Swapping side chains on a minibinder for rhamnulose-1-phosphate aldolase

The target was rhamnulose-1-phosphate aldolase from Mangrovibacter, a sugar-cleaving enzyme involved in rhamnose breakdown.

Target sequence: MQSILSSWFVTGMVKATSDMWLKGWDERNGGNISLRVDAADVEPYRNDFYAEPRCEELTQPAKELAGCWFLVTGSGKFFRNVQIDPAANLVLLRITDDGMAYHIHWGLSEGGLPTSELAAHLQSHAVRKQLSGDRDRVIMHCHATNLIALTYVLPLNAASFTRKLWEGSTECLVVFPNGIGIVPWMVPGTDGIGSATAEQMKSHSLVLWPHHGVFGTGPDLDEAFGLIDTAEKSSQVLVKVLSMGGMKQTITTEQLIALGKRFGVTPMAEALNA

The site brought together a helix near the target's N-terminus (W8, T11, G12 and K15) and an acidic stretch around D220, D222 and E223. Nearby lay two more acidic residues, D38 and D41, and the basic R135 and R137. The binder was a 65-residue protein with three helices.

Starting binder: MTAYEAYLRRRRAGRAFIERLKEKTGDPKIINRAQDALDKLARNPGDDADEKFQELQDRIMRAVS

Predicted complex (target, then binder):
């Protein structure tokens, strides 16, 4: 019988957390990831599960996710250490059938709880599962440096922020044509910031927490990572341009429209007019 | 190669297949079902996963040809 450590979802989480740490996005215990996994993919590893799994109550019911399985990063755990000991730093949990609690079936071998941002993750998963027809499986959060830097200087609304990101690199409009949503600054680890984030996830696959970080979603870890990486690359360029005295040229509205036509994507209209 | 790296390889192959399928049919139900089935199979790391992945592609393409 193969170990759960060799599963596609554990090996994927090891790669994702390591890559994100190498990008410099996840200092110390910064950042957290949740990955929704089909029951059929989890089942082969049931011999690795705890005989008596811990049960923890949810701060907010997750009835839309009843019976769903998630691989999640542990609270206080460092992304750079996941590869050393995935069982100590990750947790496999199942939402109970009434949506009011979860069972910890594997991981957190030295104790602890899932990320303190679990409410934001689950509320966003509920939105993206419904909206995407069950395709979106990842909620990914990190402290992408240049995205954060821009929250101190750019207007904090989706249309304006999205427009600037599209101008910072040609790839951006194609990769996130629906732009980036923005939540007002809020204390993290609360149901309030979780529900505000989930509301933005109805329209955007990227959501910005000003002065703090970013959330991204996608159908797998590679897509969610690439989404954040693309937005962060544009942000890095913009920080450099602004530090050099600002743009003397940029990508025009007409060019953005032509780009959308070339690649078959529909750009967020509000950002085109910004 | 890790199981995740094998998944990524199959996902890439499945996406290329879906682009070819779109050249043969415009029916979104056929395209969506094919995408879902290939994605599910791409995540499953059995010893014969690559063979089953190819067999599914061949069966779908025959059905629309």
């Amino acid at each position: 019988m193969q170990s759960i450590l060799s599963s596609w979802f554990v090996t994927g989480m090891v790669k994702a957390t390591s890559d994100m740490w190498l990008k410099g996005w996840d200092e110390r215990n910064g950042g957290n990831i949740s990955l929704r996994v089909d029951a059929a993919d989890v089942e082969p590893y049931r011999n690795d599960f705890y005989a008596e799994p811990r049960c923890e109550e949810l701060t907010q019911p997750a009835k839309e996710l009843a019976g769903c399985w998630f691989l999640v990063t542990g609270s206080g755990k460092f992304f750079r250490n996941v590869q050393i000991d995935p069982a100590a730093n990750l947790v496999l949990l199942r939402i109970t059938d009434d949506g009011m609690a979860y069972h910890i079936h594997w991981g957190l071998s030295e104790g602890g709880l899932p990320t303190s941002e679990l409410a934001a993750h689950l509320q966003s998963h509920a939105v993206r599962k419904q909206l995407s027809g069950d395709r979106d499986r990842v909620i990914m959060h990190c402290h992408a440096t240049n995205l954060i830097a821009l929250t101190y200087v750019l207007p904090l609304n989706a249309a304006s922020f999205t427009r600037k990101l599209w101008e910072g690199s040609t790839e951006c409009l194609v990769v996130f044509p629906n732009g980036i949503g923005i939540v007002p600054w809020m204390v993290p680890g609360t149901d309030g910031i979780g529900s505000a984030t989930a509301e933005q996830m109805k329209s955007h696959s990227l959501v910005l927490w000003p002065h703090h970080g970013v959330f991204g979603t996608g159908p797998d870890l590679d897509e969610a990572f690439g989404l954040i990486d693309t937005a962060e690359k544009s942000s890095q360029v913009l920080v450099k341009v602004l530090s050099m005295g600002g743009m003397k040229q940029t990508i025009t509205t007409e060019q953005l429209i032509a780009l959308g036509k070339r690649f078959g994507v529909t750009p967020m209209a509000e950002a085109l007019n910004a | 190669m890790t199981a995740y790296e094998a998944y990524l390889r199959r996902r890439r192959a499945g996406r290329a297949f879906i682009e070819r399928l779109k050249e043969k049919t415009g029916d979104p139900k056929i395209i969506n079902r094919a995408q879902d089935a290939l994605d599910k199979l791409a995540r499953n790391p059995g010893d014969d996963a690559d063979e089953k992945f190819q067999e599914l592609q061949d069966r779908i393409m025959r059905a629309v040809s």

At the start, the binder's first helix ran across the site, with Y4 against the target's N-terminal helix and Y7, L8, R11 and R15 along the acidic stretch. From the binder's second helix, D36 paired with target R135, and R43 reached target W8, D38 and D41.

Nothing was measured in a lab: the structures were predicted, and each effect was called from a computed score for the interface. Every design was made from, and compared with, the best one so far, called the baseline.

1. Swapping R to K at position 15 and R to A at position 33 lowered predicted affinity. On the first helix, R15 had both rested against target E223 and formed a salt bridge with it, whereas lysine kept only the bridge. Binder R11 also lost its packing on target D220 and D222 and its bridge to D222. Position 33, on the second helix, had no lasting target contact either way, and this pair alone could not show which swap mattered.

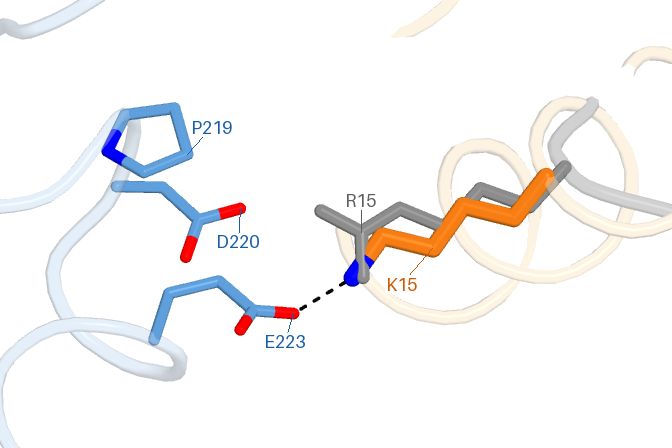
R to K at binder position 15 near target P219, D220 and E223, with the old side chain in gray, the new one in orange and the target's residues in blue. Dashes in these pictures mark polar contacts in a single prediction; the text counts only contacts that most of the models share.

2. With R to K at position 15 as its only swap, the binder was predicted to bind worse. Again the salt bridge to target E223 survived while the packing went, and binder R11 no longer lay against target D222. Both side chains are positive, but arginine ends in a broad, flat group and lysine in a small amine. The loss of that extra surface may explain the cost.

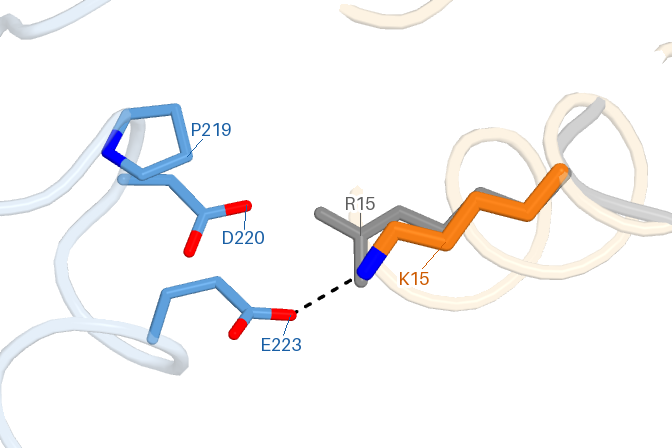
R to K at binder position 15, shown with target P219, D220 and E223.

3. L to K at position 8 was predicted to be very harmful. This first-helix leucine had packed against target D222, and with lysine there the binder could not be placed reliably. A positive charge beside an aspartate looks attractive on paper, but a lysine in a tight spot must shed water, and its salt bridge may not repay that cost. The position probably needed a nonpolar surface more than another charge.

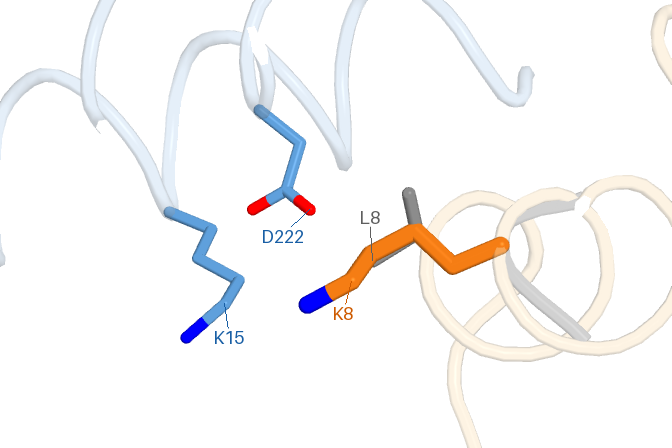
L to K at binder position 8, beside target K15 and D222.

4. The design with R to K at position 15 and A to S at position 63 was inferior by the score. The lysine again held only its salt bridge to target E223, while binder R11 lost its packing on target D222 and its bridges to D222 and E223. Position 63, on the third helix, stayed clear of the interface. The result echoed the lysine swap alone, with no sign that serine made up for it.

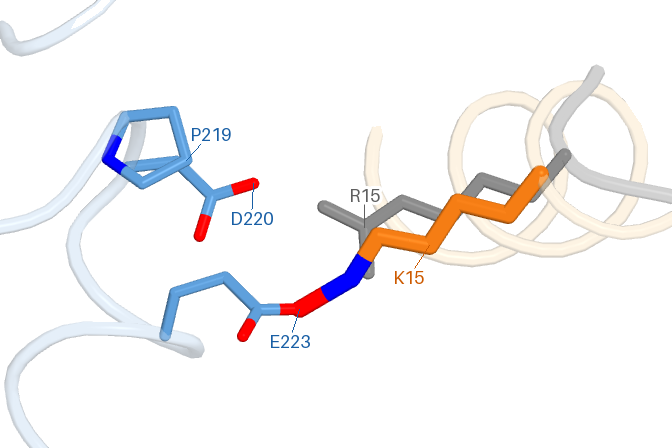
The swap of R to K at binder position 15, with target P219, D220 and E223 drawn.

5. Predicted affinity decreased with T to S at position 2 and L to M at position 8. Serine, a methyl group smaller, gave up the contact that the binder's N-terminal loop had made with target T11. Methionine reached target D220 as well as D222, and its neighbors' contacts shifted. Binder Y4 gained a hydrogen bond to target D222 and binder Y7 gained packing on target W8, but Y7 lost both its hydrogen bond and its packing with D220, and binder R11 stopped packing on D222. The losses apparently outweighed the gains, though neither swap could be blamed separately.

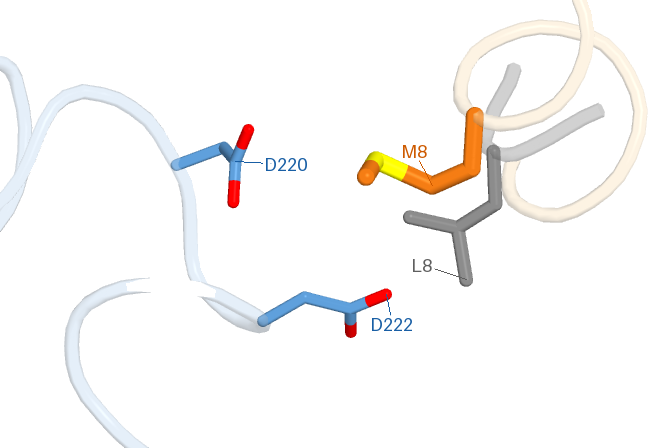
L to M at binder position 8, next to target D220 and D222.

6. Y to Q at position 4 made predicted affinity much lower. This first-helix tyrosine had touched target W8, T11, G12, K15 and L221, with a backbone hydrogen bond to T11 and another hydrogen bond to the backbone of D222. The glutamine design had no dependable binding arrangement. Glutamine can form hydrogen bonds too, but it lacks the rigid ring that seems to have filled the space between the target's N-terminal helix and its acidic stretch.

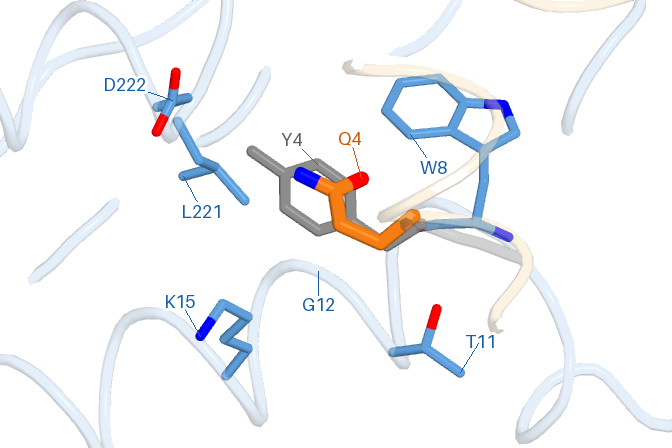
Y to Q at binder position 4, among target W8, T11, G12, K15, L221 and D222.

7. Combining Y to E at position 7 with R to H at position 43 gave a binder predicted to bind far worse. Y7 had packed on and hydrogen-bonded to target D220. R43 had packed on target W8, made a backbone hydrogen bond with it and formed salt bridges to target D38 and D41. Afterward, the binder's position was uncertain. Glutamate would put a negative charge beside D220, and histidine is shorter than arginine and mostly neutral, so either swap could have been responsible.

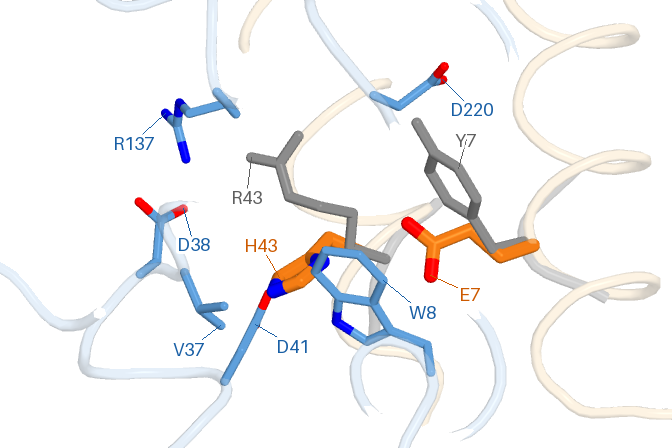
R to H at binder position 43 and Y to E at position 7, laid onto the baseline's pose, with target W8, V37, D38, D41, R137 and D220.

8. K to L at position 52 was predicted to be harmless, scoring about level with the baseline. Neither side chain at this third-helix position kept up any contact with the target, which fit the lack of effect. The swap was not kept.

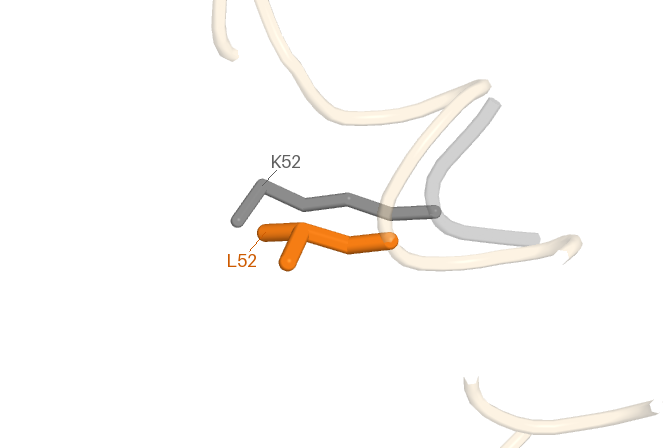
K to L at binder position 52, with no target residue close enough to draw.

9. Predicted affinity decreased sharply with N to Q at position 32 and R to N at position 43. On the second helix, N32 had been outside the interface, while R43 had linked target W8, D38 and D41. The new design yielded no trustworthy complex. Short, neutral asparagine cannot form arginine's salt bridges, which made position 43 the likelier cause, although it was not tested alone.

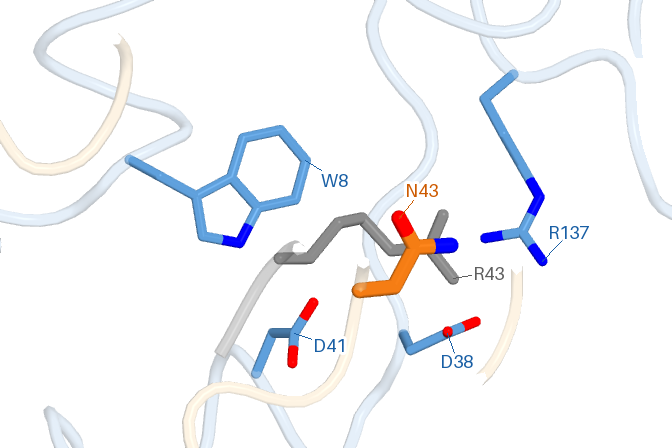
R to N at binder position 43, near target W8, D38, D41 and R137.

10. A to L at position 3 together with R to M at position 43 was far inferior by the score. Both original residues had touched target W8, and the model could no longer dock the binder with confidence. Methionine offers a long chain for packing but no charge for target D38 and D41. Leucine might also have crowded the tryptophan where a small alanine had fitted.

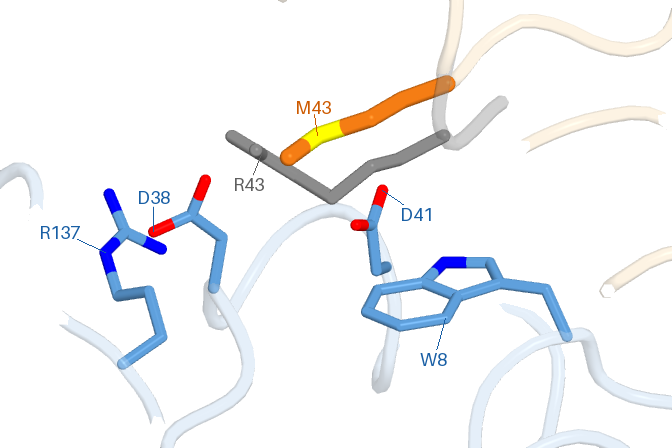
R to M at binder position 43, with target W8, D38, D41 and R137 around it.

11. Swapping R to K at position 15 and P to D at position 45 increased predicted affinity. The lysine again kept just its bridge to target E223, and binder R11 lost its packing on target D222. In the loop after the second helix, proline had made no steady contact, but aspartate packed on target W8 and hydrogen-bonded to both the W8 backbone and target Y45. Since the lysine swap alone had been unfavorable, the gain most likely came from aspartate, whose carboxylate can accept hydrogen bonds that proline's ring cannot. This design, with both swaps, became the baseline.

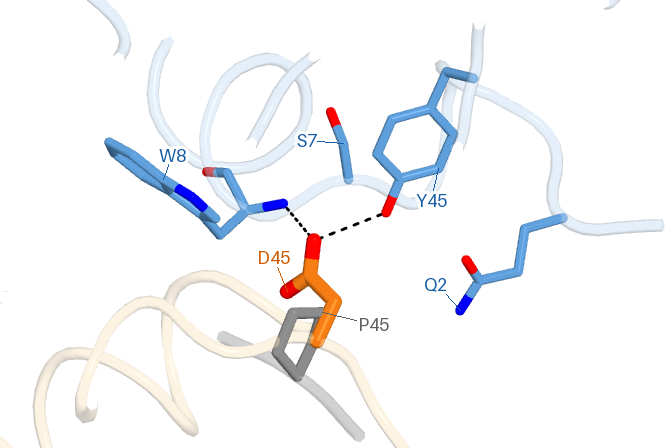
P to D at binder position 45, alongside target Q2, S7, W8 and Y45.

12. T to H at position 2 plus R to W at position 43 was predicted to be strongly harmful. T2 had rested on target T11, and R43 still held its contacts with target W8, D38 and D41. With both replaced, no convincing bound structure emerged. Tryptophan is bulky and uncharged, so it may have fitted poorly while leaving the aspartates unpaired, but the histidine could also have contributed.

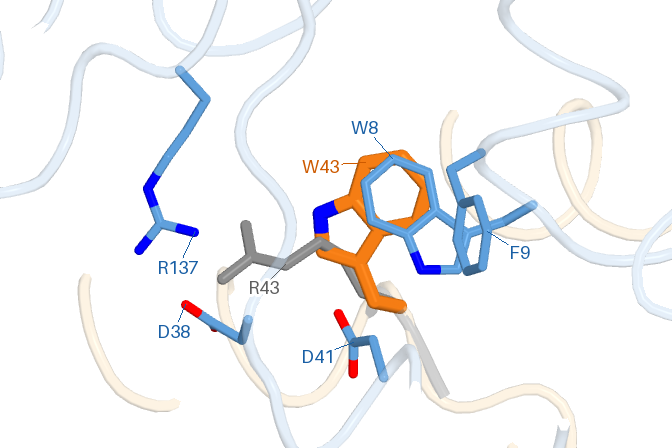
R to W at binder position 43, laid onto the baseline's pose, with target W8, F9, D38, D41 and R137.

13. The binder carrying K to A at position 40 and F to H at position 53 was predicted to bind better. These positions, on the second and third helices, had no regular contact with the target before or after. The contacts therefore did not explain the gain, and it could not be assigned to either swap. Both were carried into the new baseline.

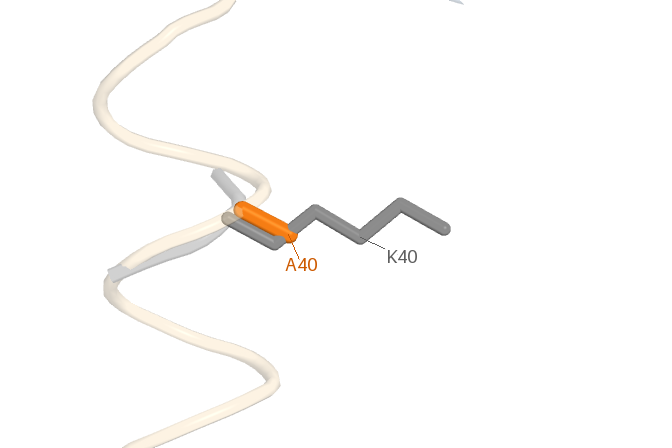
K to A at binder position 40, where no target residue is near enough to show.

14. L to A at position 41 was superior by the score. Neither residue at this second-helix position touched the target consistently, but binder R11 gained packing against target D220. The smaller side chain may have let the helices settle a little differently, an indirect effect that the contacts could not confirm. The alanine joined the baseline.

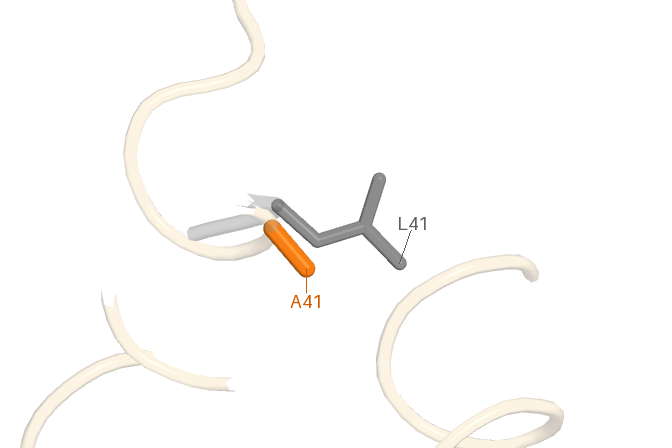
L to A at binder position 41, too far from the target for any of its residues to appear.

15. With R to L at position 11, predicted affinity was far lower. This first-helix arginine had packed on target P219 and D220 and formed salt bridges to D220 and E223. Leucine only grazed D220, and binder Y7 lost its hydrogen bond and packing there as well. The acidic stretch seemed to need a long, positive side chain at this spot, one that may also have helped hold Y7 in place.

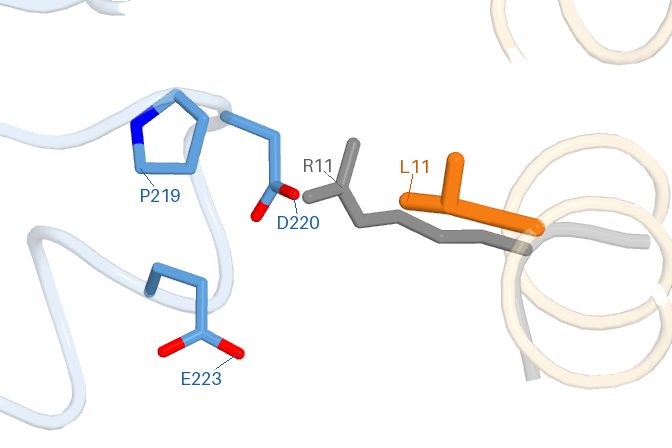
R to L at binder position 11, facing target P219, D220 and E223.

The best binder overall was design 14, which carried R to K at position 15, K to A at 40, L to A at 41, P to D at 45 and F to H at 53. It was predicted to bind far better than the start, with a confidently modelled interface.

Final binder: MTAYEAYLRRRRAGKAFIERLKEKTGDPKIINRAQDALDAAARNDGDDADEKHQELQDRIMRAVS

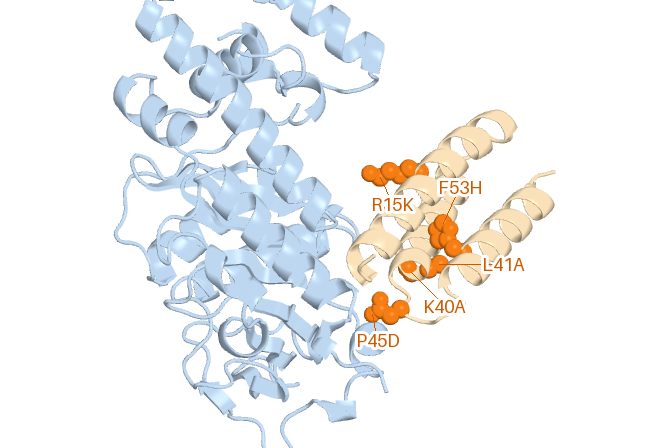
The whole final complex, with the target in pale blue, the binder in pale orange and the side chains that differ from the start as orange spheres.

For this target, the predictions favored a first helix with an aromatic Y4 between target W8 and L221, a nonpolar L8 against target D222, and a positive R11 pairing with target D220 and E223. Glutamine at 4, lysine at 8 and leucine at 11 were each very costly on their own. Arginine was preferred to lysine at binder position 15, even though the final design inherited the lysine.

The predictions also favored a hydrogen-bond acceptor, aspartate, at binder position 45, facing target W8 and Y45. Binder R43 looked worth keeping for target D38 and D41, since every design that replaced it scored far lower, though always alongside a second swap. The same caveat applied to binder T2, A3 and Y7. Away from the interface, alanine at 41 and the pairing of alanine at 40 with histidine at 53 were predicted to be helpful. The main things to avoid were removing the ring at position 4, adding a charge at position 8, and taking away the arginines that faced the target's acidic residues.